The target is a putative epidermin response regulator from Staphylococcus epidermidis. The site is a broad surface of helices, loops and short stretches of strand, where aromatic side chains lie among polar and charged ones.

Target sequence: MISINIVGEVDSILIESILELDRRITINSSNIDPNFIIVYEKFDEYYTFLKEFIGKIPIVIITGNTSYSRKCYFYSLGIDLYIIKNNESKSLILCRILNEIKKYIKYVNDDFIDFENHQFVFNNYLVNLSNIELKILRCLYINLGRYVSKEELKKGVWDTEDFVDSNTINVYIHRLRDSLKNCKEIEIINERKLGYKILIRKDLC

The starting design is a helical minibinder of 94 residues: GKEEDQKIRKKLTLLQIDMADRFFKMEDLAAKGKLTKEEKKEFKKLLKEYKKLFKEFKKVYNKNKDIPFVNKENVDVIQLLLDEAKEDKKKYVD

Backbone model:
Amino acid sequence: MISINIVGEVDSILIESILELDRRITINSSNIDPNFIIVYEKFDEYYTFLKEFIGKIPIVIITGNTSYSRKCYFYSLGIDLYIIKNNESKSLILCRILNEIKKYIKYVNDDFIDFENHQFVFNNYLVNLSNIELKILRCLYINLGRYVSKEELKKGVWDTEDFVDSNTINVYIHRLRDSLKNCKEIEIINERKLGYKILIRKDLC
Amino acid sequence: GKEEDQKIRKKLTLLQIDMADRFFKMEDLAAKGKLTKEEKKEFKKLLKEYKKLFKEFKKVYNKNKDIPFVNKENVDVIQLLLDEAKEDKKKYVD
């Protein structure tokens, strides 16, 4: 059961497209044990849902508010996607929302990232990570064995390249490597022009 | 230990949410362009509260830098948005 709460007025095309992604998805407007929240258009009480859900489950916001500063603040709080509606076509917005849900479905199937407890679980290892470090690790793991550029990492975490310094990614990668140092099967390697990739060495088991 | 880290993470998160609330309200006021005397007073109050919350946030953050929750980049974003609110004060309140 994957419960997706949608807050605000919604397009029936969005609902139908979400339900087609996975049979386990239910869509509701109540707060009964949600796994994923979409705030669509206007929601006047950000305070309540942030206090209850931020850092526990994925949160997506679609808004007519054109403030880039508000977008920056929501990302600093740790939300997963913030879309200013007027900047993108309706079909692109749909694709971006569906992609976030697909990412969630993929890691639910793998059962290795626990956002609520800020944990990565691999074999017998349990590693505590920040929300940003978890998002970076998710981005690397989805691309397992392939390089992910610093720009792609920044976009995957903050949905922009513009307000995060490239050196910031290096700092988080150092922290990830240190946190994963006892997981000998996992390695994060760097190539200056290509970025970072995560490898799993199964032959060491 | 882990329980203390969790309490500190929760405190930092709540401070950020409280600061966001004040910032969003100031932003909404600035969007009106021309503010009444009452709205100018409210903007000043919100900015003062934001600064107080940020001071407390930095104090907790600096004491607990080893906890993997809040990174330097979050502090930098909060400071940048404070600077933006100060510019809005000059334009719409002063």

All structures and effects on binding described here are computed, not measured. Each trial mutates the parent, meaning the best design so far, and is compared with it.

In the binder's first helix, Met19 only grazes target Tyr73, while Phe23 rests against target Ser69 and Tyr73. What is the impact of mutating methionine 19 to tyrosine and phenylalanine 23 to asparagine? Predicted binding strength falls sharply, and the parent stays. The variant has no reliable placement on the target. Losing the ring at 23 or adding bulk at 19 could be responsible, but this trial cannot separate them.

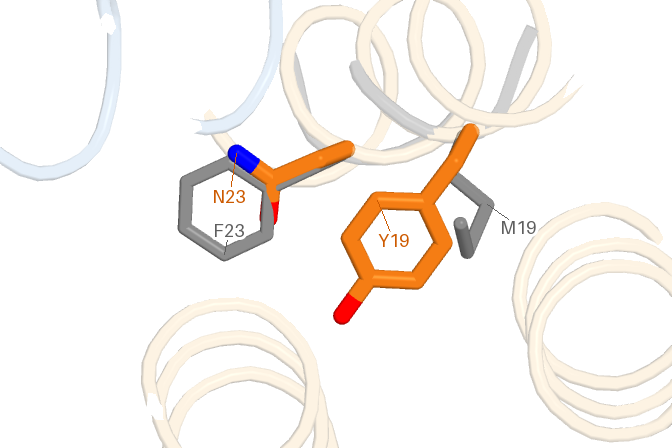
Phenylalanine 23 to asparagine and methionine 19 to tyrosine, with the old binder laid onto the new pose, old side chains gray and new ones orange; target residues, blue in close-ups, are too distant to draw here. These views use one predicted model apiece and draw its polar contacts as dashes; the text counts only contacts that most of the models share.

Binder Asn71, in a loop, hydrogen-bonds to target Tyr172 and Arg175. After mutating asparagine 71 to tryptophan and phenylalanine 23, beside target Ser69 and Tyr73, to tryptophan, does the binder bind more or less avidly? Much less avidly, the prediction says, so neither mutation is kept. No convincing complex forms. Either large ring may be too bulky for its place.

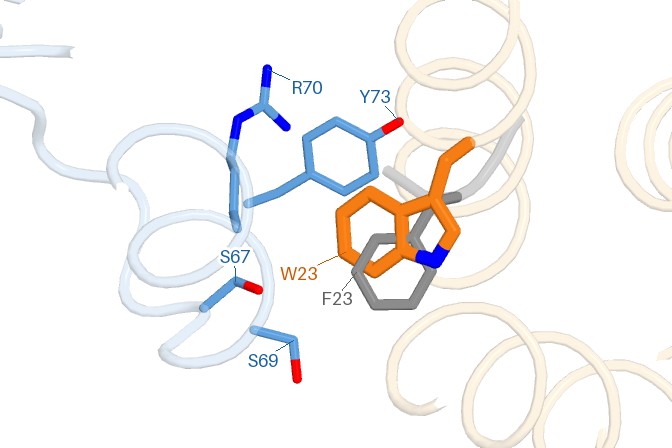
Phenylalanine 23 to tryptophan, with target Ser67, Ser69, Arg70 and Tyr73.

Binder Ala20, in the first helix, presses against target Tyr73. Does alanine 20 to glycine raise, lower or preserve binding? It raises predicted binding, and this variant becomes the parent. Gly20 hardly reaches Tyr73, and the binder shifts. Its Gln16 gains a hydrogen bond to target Ser76, its Ile17 meets target Leu77, and its Phe23 and Tyr50 leave target Tyr73. Glycine usually costs a helix some stability, but removing the methyl group may let this one settle better against the target.

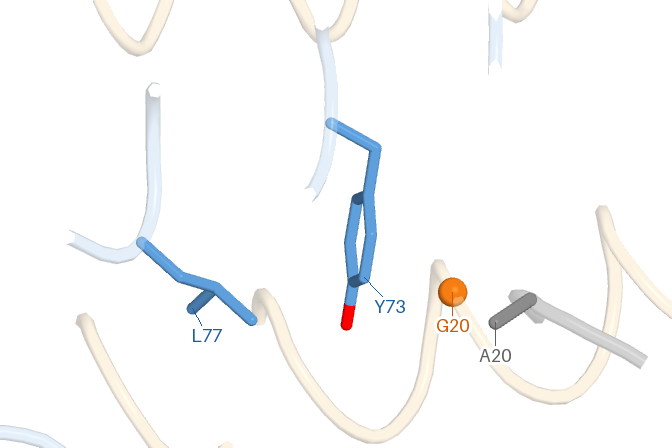
Alanine 20 to glycine, with target Tyr73 and Leu77.

Consider valine 77 to tryptophan, in the binder's third helix, where the valine lies against target Cys72 and Ser76. What happens to binding? It is predicted to drop steeply, and valine stays. The binder can no longer be placed with confidence, which suggests that this spot has too little room for an indole ring.

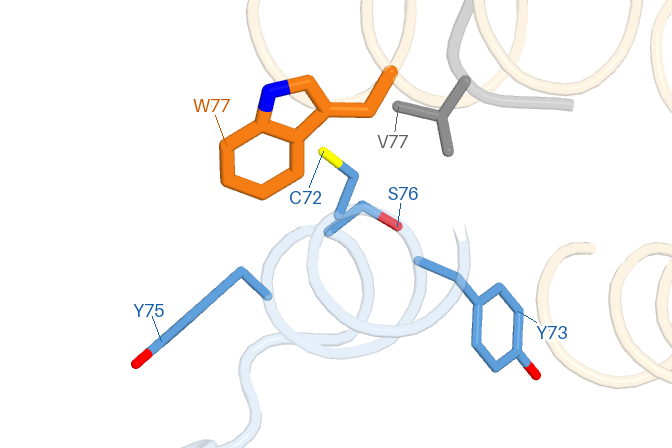
Valine 77 to tryptophan, with target Cys72, Tyr73, Tyr75 and Ser76.

Binder Lys2, in the first helix, has no steady target contact, and Asn74, in the third, just brushes target Ser76. How do lysine 2 to isoleucine and asparagine 74 to aspartate alter the interaction? The modelled interaction is slightly enhanced, and both are carried forward. Ile2 makes a hydrophobic contact with target Leu126, and Asp74 sits against target Ser76. The pose shifts, giving binder Asp21 a hydrogen bond to target Tyr47 and a salt bridge to target Lys51, while binder Ile17 loses some packing. Either mutation could supply the small gain.

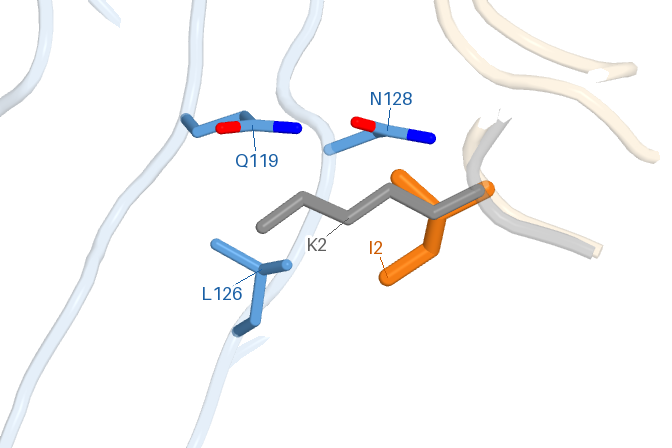
Lysine 2 to isoleucine, with the old binder laid onto the new pose and target Gln119, Leu126 and Asn128.

Binder Asp21, in the first helix, now bonds to target Tyr47 and Lys51. Does aspartate 21 to alanine hurt binding? No, it is predicted to be essentially neutral, and the parent is unchanged. Ala21 rests on target Tyr47, while binder Thr13, Leu14 and Ile17 pick up target Ile54, Lys51 and Leu50, respectively. This packing may make up for the lost polar bonds.

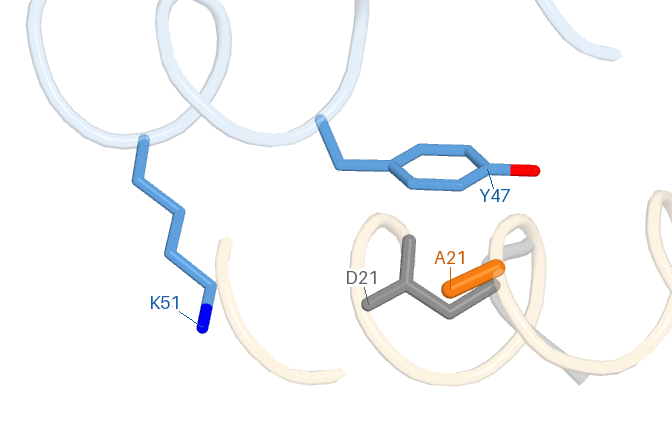
Aspartate 21 to alanine, with target Tyr47 and Lys51.

Binder Gln16, in the first helix, touches target Leu77 and hydrogen-bonds through its backbone to target Tyr73. What does glutamine 16 to arginine do to binding strength? Computed strength decreases greatly, so glutamine stays. In a different pose, Arg16 forms a salt bridge with target Asp80 and hydrogen bonds to target Tyr75 and the Ile79 backbone. The longer, charged side chain seems to find these partners at the expense of the wider fit.

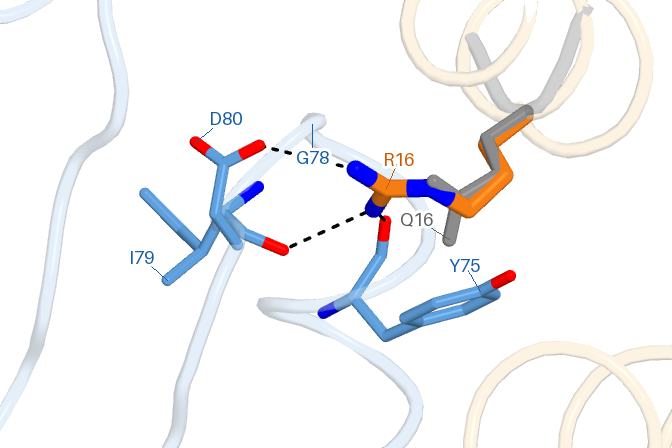
Glutamine 16 to arginine, with the old binder laid onto the new pose and target Tyr75, Gly78, Ile79 and Asp80.

In this parent, loop residue Asn71 hydrogen-bonds to target Ser130 and nestles against target Ile132 and Tyr172. After asparagine 71 to tyrosine, does the binder bind more or less avidly? Far less avidly, by prediction, and the mutation is dropped. No dependable pose emerges. With the earlier tryptophan variant, this suggests that a large aromatic group does not fit here.

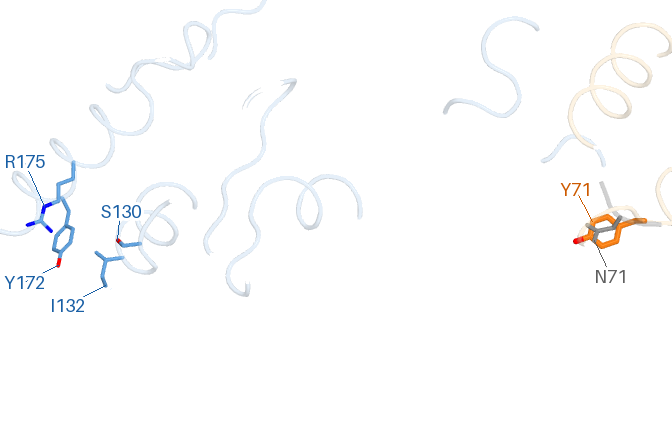
Asparagine 71 to tyrosine, with target Ser130, Ile132, Tyr172 and Arg175.

Binder Phe24, in the first helix, sits among target Phe43, Tyr47, Arg70, Tyr73 and Phe74, while the binder's loop residue Phe69 leans on target Asn128. Do phenylalanine 24 to isoleucine and phenylalanine 69 to glycine raise, lower or preserve binding? They lower predicted binding greatly, and the parent stands. Ile24 keeps Tyr47, Arg70 and Phe74 but misses Phe43 and Tyr73. Gly69 gives up Asn128 and makes a backbone hydrogen bond to target Glu133. Both mutations remove packing, so either could contribute.

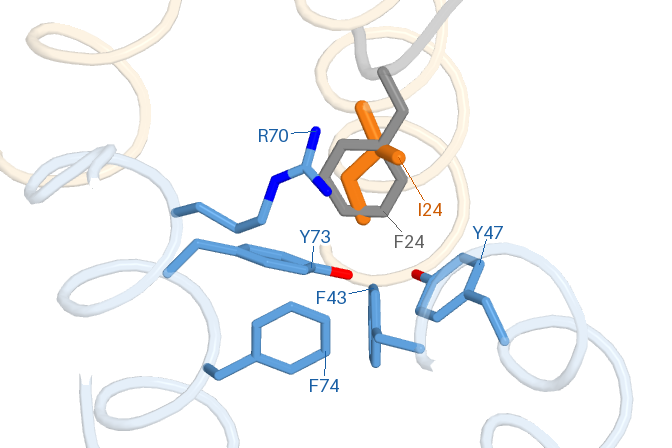
Phenylalanine 24 to isoleucine, with target Phe43, Tyr47, Arg70, Tyr73 and Phe74.

Consider glycine 20 to alanine, where the binder's first helix skims target Tyr73. How does binding respond in the present parent? It is predicted to fall slightly, so glycine remains. Ala20 contacts Tyr73 and hydrogen-bonds to it through its backbone, but binder Asp21 loses its polar bonds and binder Phe24 leaves target Tyr47. Both comparisons at this position favor glycine, perhaps because the methyl group changes how the helix sits.

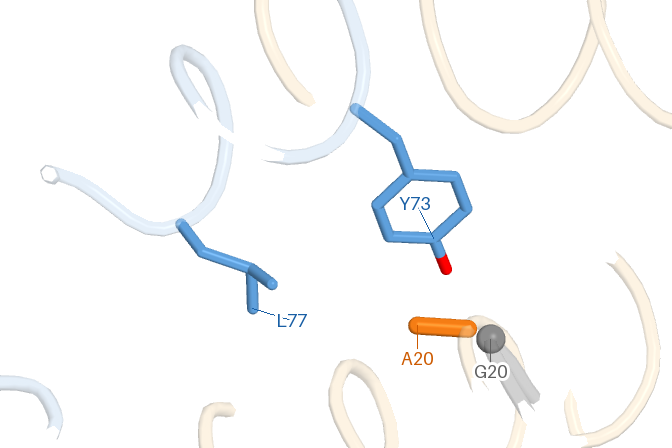
Glycine 20 to alanine, with target Tyr73 and Leu77.

Binder Asp5, early in the first helix, hydrogen-bonds to target Asn128. How does aspartate 5 to phenylalanine alter the interaction? The computed interaction is diminished, and aspartate is retained. Phe5 lies against Asn128, but binder Gln6 and Phe69 lose their contacts with that residue, and binder Pro68 loses its backbone bond to target Ser130. The ring probably disturbs a small polar network that it cannot join.

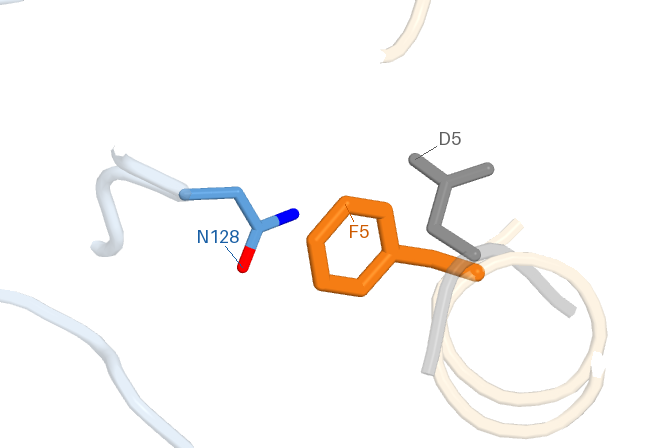
Aspartate 5 to phenylalanine, with target Asn128.

Binder Glu73, in the third helix, touches and hydrogen-bonds to target Tyr172. Does glutamate 73 to methionine hurt binding? Yes, predicted binding suffers, and the parent stays. Met73 contacts target Phe163, Val164 and Tyr172, but the hydrogen bond is gone. The added hydrophobic contact apparently does not replace what the carboxylate provides.

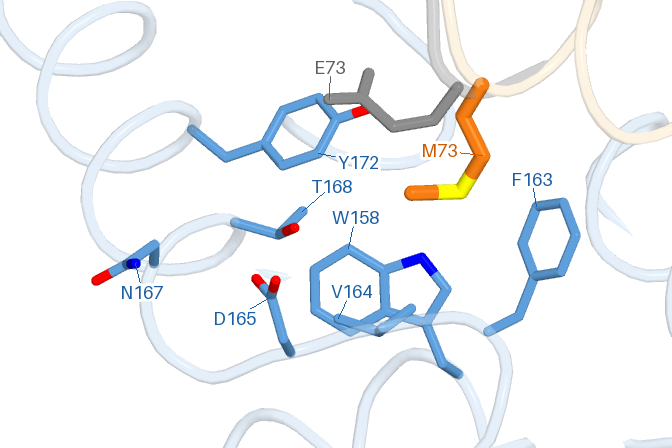
Glutamate 73 to methionine, with target residues including Phe163, Val164, Thr168 and Tyr172.

The binder's loop residue Phe69 rests on target Asn128. What is the impact of phenylalanine 69 to glycine by itself? Predicted binding strength decreases sharply, so phenylalanine stays. Gly69 scarcely reaches target Ser130, and binder Gln6 loses its hydrogen bonds to target Asn117 and Asn128. Lost packing and a more flexible loop are plausible causes. Since this mutation alone causes a large loss, the earlier paired trial says little about isoleucine at 24.

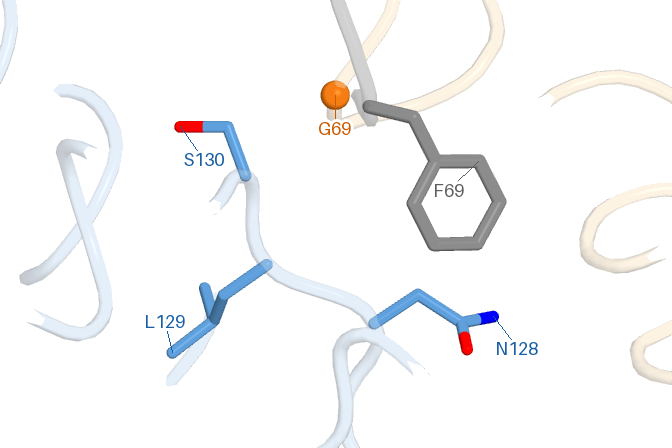
Phenylalanine 69 to glycine, with target Asn128, Leu129 and Ser130.

Binder Phe24 occupies the aromatic patch beside target Arg70, and binder Leu81, in the third helix, covers target Ser69 and Tyr73. After phenylalanine 24 to glutamate and leucine 81 to phenylalanine, is binding more or less avid? It is expected to be much less avid, and neither mutation is kept. No trustworthy pose is found. A charge among aromatic rings or crowding at 81 could explain this, but neither is isolated.

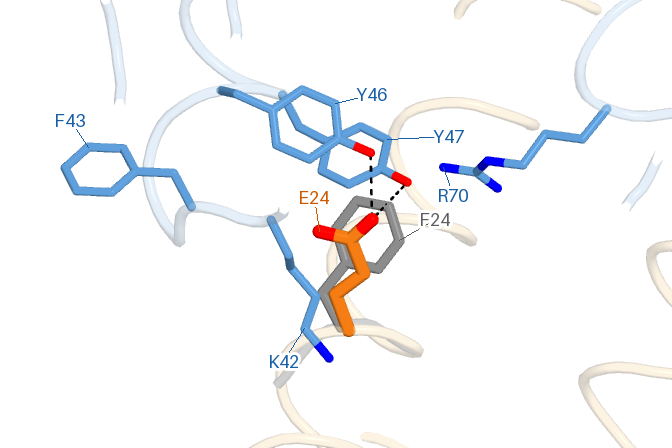
Phenylalanine 24 to glutamate, with the old binder laid onto the new pose and target Lys42, Phe43, Tyr46, Tyr47 and Arg70.

The binder's loop residue Asn71 bonds to target Ser130 and touches target Ile132 and Tyr172. Does asparagine 71 to aspartate raise, lower or preserve binding? It raises predicted binding, and the variant becomes the parent. Asp71 keeps those contacts, adds hydrogen bonds to Tyr172 and the Ile132 backbone, and forms a salt bridge with target Arg175. Aspartate has nearly the shape of asparagine, so it likely supplies a complementary charge without the crowding of an aromatic ring.

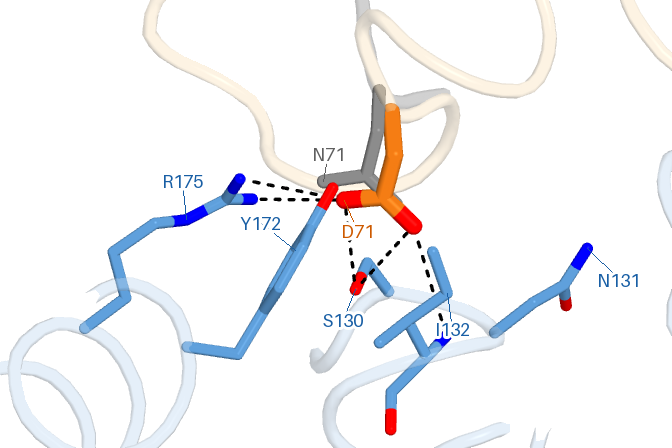
Asparagine 71 to aspartate, with target Ser130, Asn131, Ile132, Tyr172 and Arg175.

The best design overall combines lysine 2 to isoleucine, alanine 20 to glycine, asparagine 71 to aspartate and asparagine 74 to aspartate. Its predicted binding is far better than that of the start, although the modelled interface is only moderately confident.

Final sequence: GIEEDQKIRKKLTLLQIDMGDRFFKMEDLAAKGKLTKEEKKEFKKLLKEYKKLFKEFKKVYNKNKDIPFVDKEDVDVIQLLLDEAKEDKKKYVD

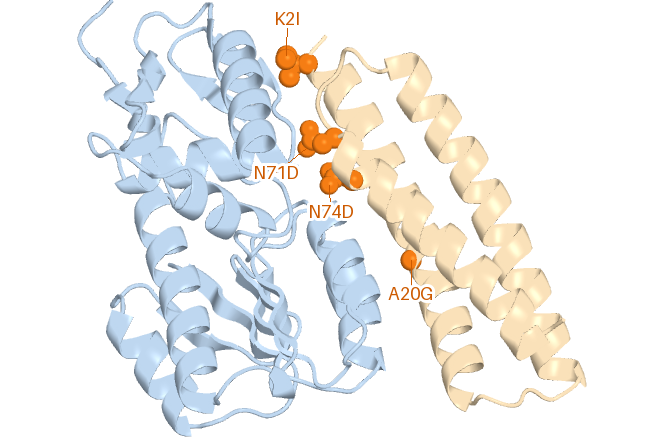
The whole final complex, with the target pale blue, the binder pale orange and side chains that differ from the start as orange spheres.

The predictions favor a binder whose first helix lies close along the target surface around Tyr73, with glycine at 20 and glutamine rather than arginine at 16. In the favored pose, binder Phe24 fills the aromatic patch, Phe23 and Leu81 meet target Ser69, and Glu27 and Asp28 pair with target Arg70, though no trial tests these individually. Binder position 21 accepts either aspartate or alanine.

Around target Tyr172 and Arg175, the predictions favor acidic binder residues, a compact aspartate at 71 and glutamate at 73. Around target Asn128, they favor a hydrogen-bonding aspartate at 5 and the phenylalanine ring at 69. Binder Ile2 and Asp74 help slightly as a pair. The changes to avoid are large aromatic groups at 5, 71 or 77, methionine at 73 and glycine at 69.